Scientist: The target is an MmcQ/YjbR family DNA-binding protein from Proteiniclasticum sp. QWL-01: MAIHKSDQFSQRIRDVIEADWSVRPDRPWPDQPRYEVFRHQLSGKWFGVMMVIAGDKIGLAGPDPAAILNLKGDPLQISFLLCQPGFRPAWHMNKKHWFTVLLDGTVGIEPIRELIRISHGLTE

The starting binder is a nanobody: QVQLVESGGGLVQAGGSLRLSCAASRSISIALSMGWYRQAPGKQRELVADIEYDGDTDYADSVKGRFTIARDNAKNTAYLQMNSLKPEDTAVYYCNANWPLPNGAELWGQGTQVTVSS

This is the structural model for those sequences.
């Protein structure tokens, strides 16, 4: 998928998060502006981390940029998700309680919205 | 080039305590996560404790209530306080950290031996 279409998909995800939870991303790493964190406003706990990384870092063919979202999940649910297209072991985060979903359209917006809701509940 | 340096390992009697430290050799940015894994002879490396940028923690079931992980983001340093040590905690403990570097670096320390005698 072209990075331009992946940017549009990523923006739809940001819009869903703002609409459903009134959360805008922040960028705690100034040198890495493509790393965005979605956090609970009061506790500051992370429920999502959006990134753009080289695709081969998460097992895609070649180094083309890939947009991803890390979310928290139950370990048993994660085992199941990792058997499905569009899911990978968590990039840069704890692989027992976090997983990566590709933001390339392989997984639709509504399944991702449900996964965000679960992550948000697990991190409250 | 960032390197992770572990310290604080050693020999201790069962019931004793040790405090491990893991420091990054330089600080350009805050690590996304830091943690410890351990590997006993003949076993696979396993997660012991992990701490995210915002302080969220995770522990292996076998160490819950006995071990505490903390981090000092200003020093790019993580600490593992190990209390009530048991012989089954004997292993090489490896520090792990993830930075948002251009090459997407996951870094590992060289390991520090922890030996708990009965």
């Amino acid at each position: 998928m072209a990075i331009h279409k992946s940017d549009q998909f990523s923006q739809r995800i940001r819009d869903v998060i703002e609409a459903d939870w009134s959360v805008r991303p922040d960028r705690p790493w100034p040198d890495q502006p493509r790393y965005e964190v979605f956090r609970h406003q009061l506790s500051g706990k992370w429920f999502g981390v959006m990134m753009v990384i080289a695709g081969d870092k998460i097992g895609l063919a070649g180094p083309d940029p890939a947009a991803i979202l890390n979310l928290k999940g139950d370990p048993l649910q994660i085992s199941f998700l990792l058997c499905q297209p569009g899911f990978r072991p968590a990039w840069h985060m704890n692989k027992k309680h976090w997983f990566t979903v590709l933001l390339d359209g392989t997984v639709g917006i509504e399944p991702i919205r449900e996964l965000i809701r679960i992550s948000h509940g697990l991190t409250e | 080039q960032v390197q992770l340096v572990e310290s604080g390992g050693g020999l201790v009697q069962a019931g004793g305590s040790l405090r491990l430290s893991c420091a990054a050799s330089r600080s350009i940015s805050i690590a996304l996560s830091m943690g410890w894994y351990r590997q006993a002879p003949g076993k696979q490396r396993e997660l012991v404790a992990d701490i995210e940028y915002d302080g969220d923690t995770d522990y292996a079931d076998s160490v819950k209530g006995r071990f505490t992980i903390a981090r000092d983001n200003a020093k790019n340093t993580a600490y593992l306080q190990m209390n009530s040590l048991k012989p089954e905690d004997t292993a090489v403990y490896y520090c792990n950290a993830n930075w948002p570097l251009p090459n997407g670096a996951e870094l590992w320390g060289q390991g520090t031996q922890v030996t708990v005698s009965s």

Numbering each chain sequentially, without an antibody scheme, where do they meet?

Colleague: CDR1 lies against target W29 and H92. In CDR2, Y53 rests on target W46 and D56 forms a salt bridge with target K72. CDR3 reaches target W29, Q32, Y35, K57 and H92. These structures and all the binding outcomes are predictions, with no measurements behind them.

Scientist: Is the first round, N98G/A105P, expected to increase affinity?

Colleague: No change is expected. In CDR3, glycine gives up N98's packing against target H92, and proline loses A105's faint contact with it. Binder E52 gains a hydrogen bond to target W98, which may compensate. The starting design stays.

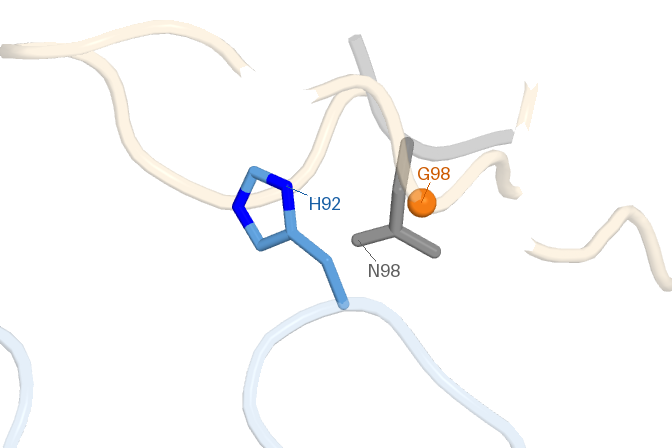
N98G beside target H92, with the old side chain gray, the new one orange and target residues blue. These views use one predicted model apiece and draw its polar contacts as dashes; the text goes by what most predictions agree on, which may be fewer bonds.

Scientist: What consequence does P100A have for binding?

Colleague: Predicted binding is about unchanged. Alanine keeps this CDR3 position against target W29 and Y35 but loses the backbone hydrogen bond to target Q32. New contacts elsewhere, including a salt bridge from binder D56 to target K45, may offset that. Proline is retained.

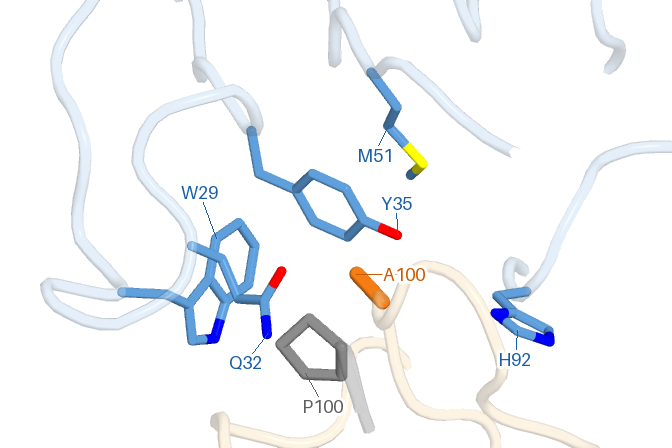
P100A with target W29, Q32, Y35, M51 and H92.

Scientist: Would D58H/P100G outcompete the running best?

Colleague: No, it is predicted to lose. Before, D58 in CDR2 only grazes target N94 and K96, while P100 lies against the aromatic rings. The variant has no reliable pose to compare. Glycine could remove that packing and loosen CDR3, but histidine may share the blame.

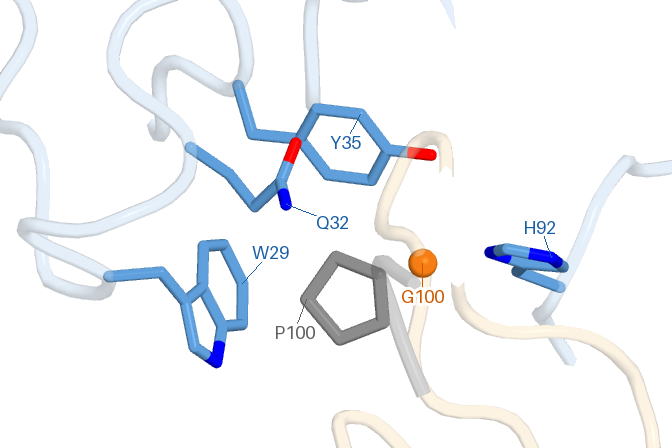
P100G, with the variant laid onto the earlier design's pose, near target W29, Q32, Y35 and H92.

Scientist: Should I prioritize E52L/P102G?

Colleague: Yes, predicted binding rises sharply, and this becomes the running best. E52 in CDR2 hardly reaches target M93 and N94, whereas leucine packs against target M93 and W98. Binder D50 and framework residue L47 also engage target N94. Position 102 in CDR3 just brushes target Q32 either way. A hydrocarbon side chain plausibly suits methionine and tryptophan better than a charge does, though the two edits aren't separated.

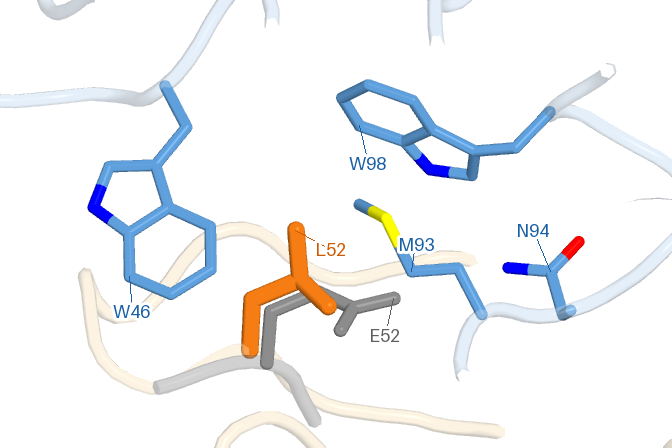
E52L with target W46, M93, N94 and W98.

Scientist: Would W99F/A105V be a stronger or a weaker candidate?

Colleague: Stronger, by prediction, so both edits carry forward. These CDR3 positions only skim target H92 before and after, and binder P100 loses some packing on target Q32. The contacts don't explain the gain.

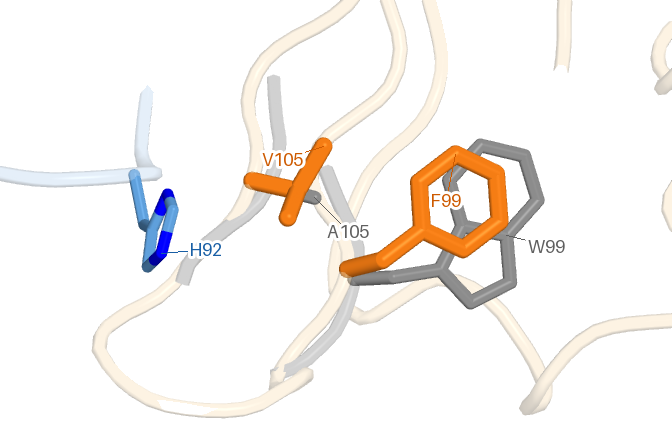
W99F/A105V near target H92.

Scientist: Is N98Q/G102S expected to increase affinity?

Colleague: No, a decrease is expected. Glutamine preserves the packing and hydrogen bond that N98 now makes with target H92. Serine trades G102's light contact with target Q32 and Y35 for a light one with target R34. Perhaps the loop needs glycine's backbone freedom, or the longer amide fits less comfortably. Neither edit is kept.

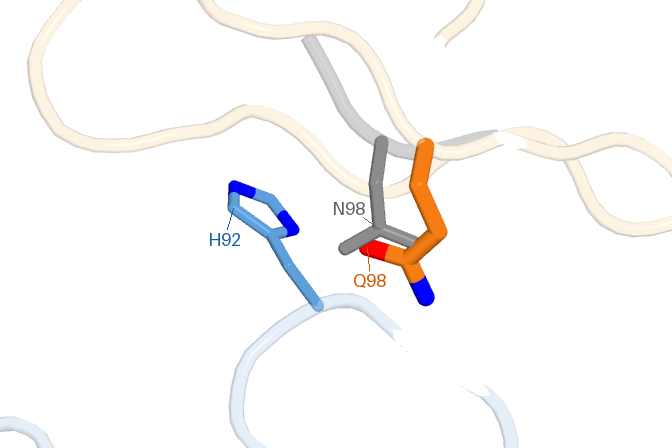
N98Q beside target H92.

Scientist: What does L101V do to binding?

Colleague: Essentially nothing, in the prediction. Either side chain only grazes target Q32, so this CDR3 position seems peripheral. Target K45 loses packing from binder D54 and gains a salt bridge with binder D56. Leucine stays.

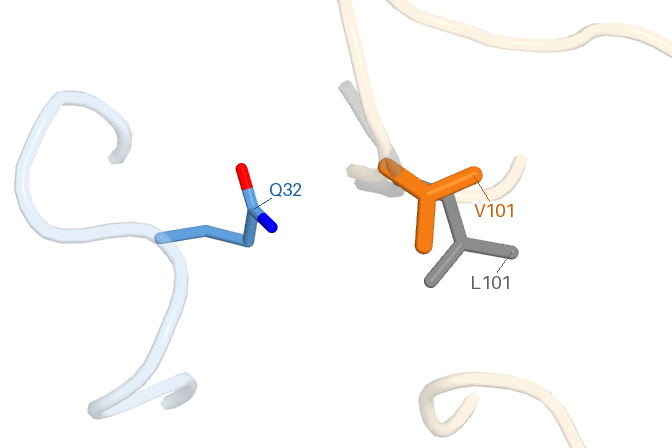
L101V near target Q32.

Scientist: Would D56F outcompete the running best?

Colleague: Yes, it is predicted to win, and it takes over. The salt bridge to target K72 gives way to packing against target K45, K72 and T123. Lysines have long hydrocarbon stems, and covering them with a ring may be worth more than an exposed charge pair. Over in CDR3, the backbone of G102 also gains hydrogen bonds to target Q32, R34 and Y35.

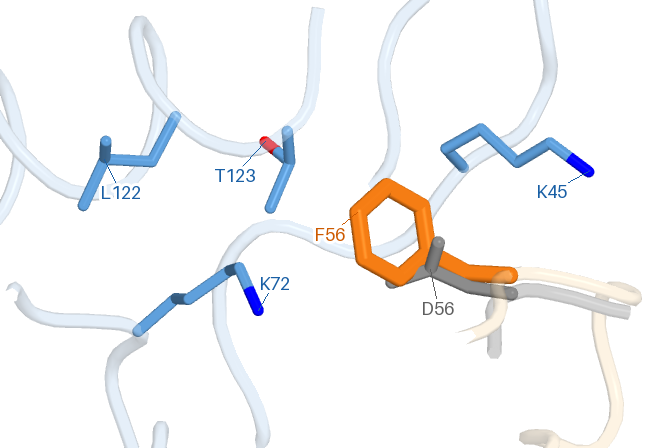
D56F with target K45, K72, L122 and T123.

Scientist: Should I prioritize L52I?

Colleague: No, predicted binding falls steeply. Isoleucine still meets target M93 but contacts target W46 in place of W98. Binder L32 picks up target H92, while CDR3 loses hydrogen bonds to target R34 and Y35. Isoleucine branches closer to the backbone than leucine, so I infer that shape matters here as well as hydrophobicity.

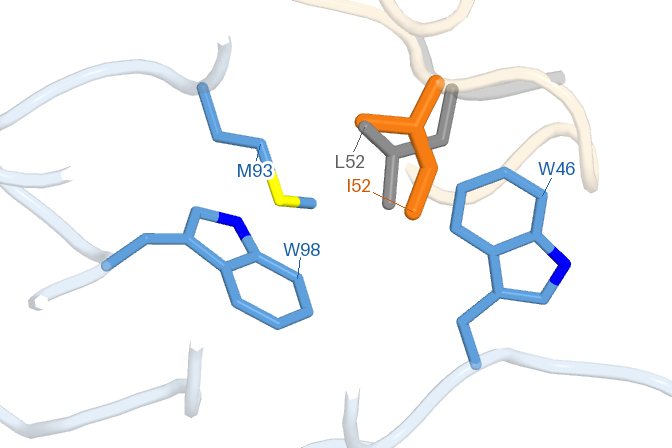
L52I with target W46, M93 and W98.

Scientist: Is S33I/L101F a stronger or a weaker candidate?

Colleague: Much weaker, as modelled. S33 in CDR1 hydrogen-bonds to the backbone of target H92. Isoleucine has no hydroxyl for that and only brushes target H92, M93 and N94. Position 101 remains marginal as phenylalanine. Despite some new contacts, binder F56 loses target T123, and binder G102 loses its bonds to target Q32 and R34. I suspect the missing hydroxyl, but this pair can't establish that.

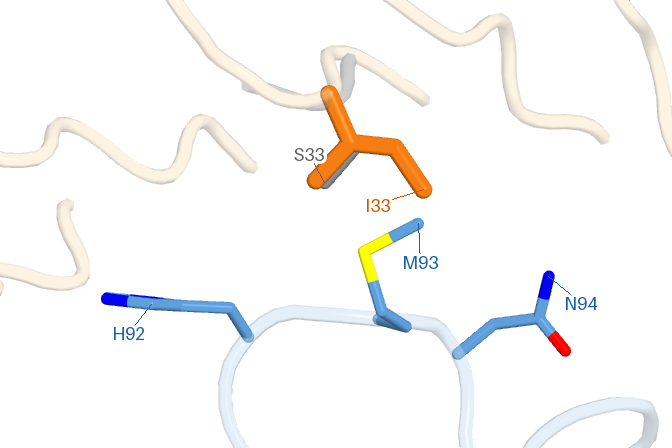
S33I with target H92, M93 and N94.

Scientist: Is Y53L/D58A expected to increase affinity?

Colleague: No, a large decrease is expected, and no dependable pose emerges. In the running best, Y53 lies against target P28, W29 and W46. D58 by now forms a salt bridge with target K72, hydrogen-bonds to target N94 and packs against target H97. Leucine lacks the broad aromatic face and alanine lacks the charge, so either loss could matter.

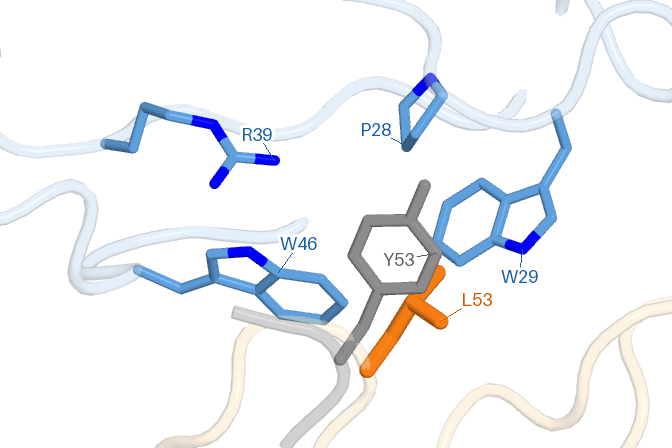
Y53L with target P28, W29, R39 and W46.

Scientist: What consequence does S33R have?

Colleague: Predicted binding becomes far weaker. Arginine packs against target M93, but the hydrogen bond to the H92 backbone disappears. Binder L32 also loses target M93, and binder L52 loses target W98. This single edit suggests that position 33 needs a small polar side chain, which fits the isoleucine result too.

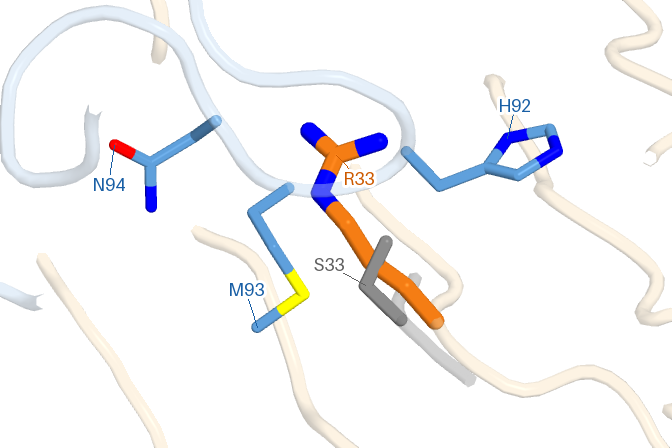
S33R with target H92, M93 and N94.

Scientist: Would F56Y/D58Q outcompete the running best?

Colleague: No, it is predicted to lose badly. Tyrosine keeps the packing on target K45 and K72 and hydrogen-bonds to K72, but loses target T123. Glutamine stays against target H97, swaps the K72 salt bridge for a hydrogen bond, and drops target N94. The contacts from binder L52 to target W98 and binder N103 to target R34 also go. Neutral hydrogen bonds may be poor substitutes for the charge pair, though either edit could be responsible.

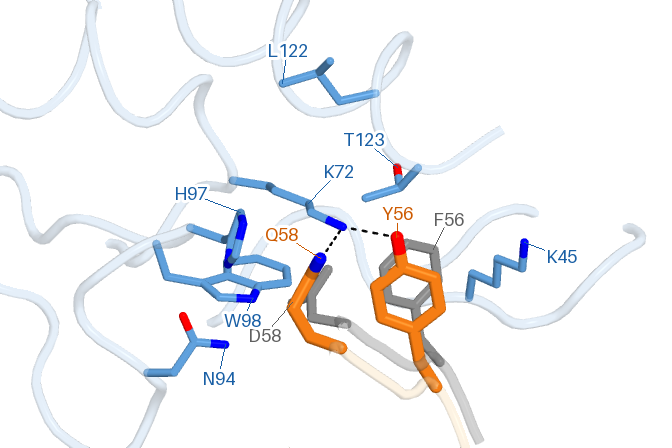
F56Y/D58Q with target K45, K72, N94, H97, W98, L122 and T123.

Scientist: Should I prioritize I30W/F56D?

Colleague: No, predicted binding falls. Position 30 in CDR1 hydrogen-bonds to target W29 through its backbone, and tryptophan adds nothing visible to that. Aspartate restores the salt bridge to target K72 but surrenders the ring's packing on K45, K72 and T123. That agrees with the D56F round, although tryptophan may also contribute.

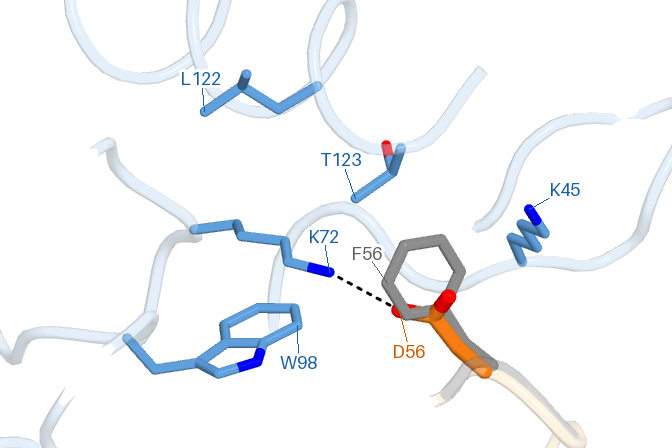
F56D with target K45, K72, W98, L122 and T123.

Scientist: Would D58Y be a stronger or a weaker candidate?

Colleague: Weaker, the prediction says. Tyrosine retains the packing on target H97 but loses the salt bridge to target K72 and the hydrogen bond to target N94. Binder D54 gains a salt bridge with target R39, while binder F56 loses target T123 and binder N103 its bond to target R34. Aspartate's short, charged side chain appears better suited to joining K72 and N94.

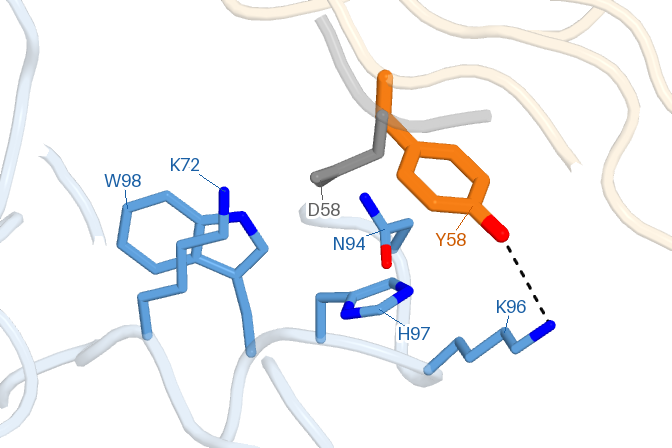
D58Y with target K72, N94, K96, H97 and W98.

Scientist: Which design comes out best overall?

Colleague: The one carrying E52L/D56F/W99F/P102G/A105V, which has a confidently modelled interface and is predicted to bind far better than the start: QVQLVESGGGLVQAGGSLRLSCAASRSISIALSMGWYRQAPGKQRELVADILYDGFTDYADSVKGRFTIARDNAKNTAYLQMNSLKPEDTAVYYCNANFPLGNGVELWGQGTQVTVSS

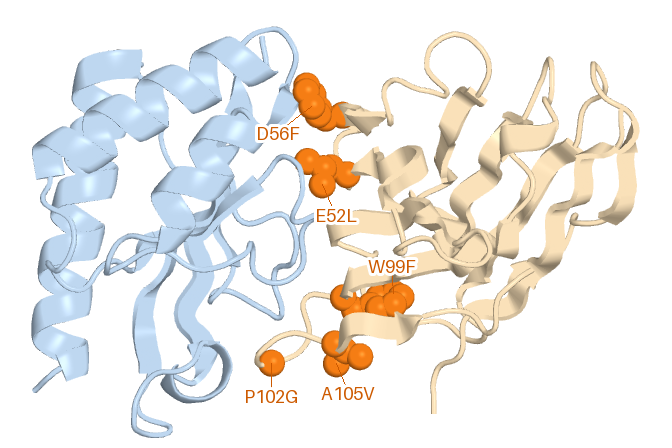
The final complex, with the target pale blue, the binder pale orange and side chains that differ from the start as orange spheres.

Scientist: So what does this target want from a binder?

Colleague: The predictions favor a CDR2 that combines well-fitted hydrophobic groups with a well-placed charge. That means leucine at 52 against target M93 and W98, phenylalanine at 56 across target K45, K72 and T123, and aspartate at 58 for target K72 and N94. Tyrosine at 53, against target P28, W29 and W46, looks worth keeping, though it is never changed alone. In CDR1, they favor a small serine at 33 that bonds to the backbone of target H92.

In CDR3, the best model has N98 on target H92, P100 on target W29 and Y35, and G102 making backbone bonds to target Q32, R34 and Y35. F99 and V105 help as a pair for unclear reasons, while alanine at 100 and valine at 101 are tolerated in earlier designs. The predictions argue against bulk at 33, isoleucine at 52, returning to aspartate at 56, and giving up the aspartate at 58.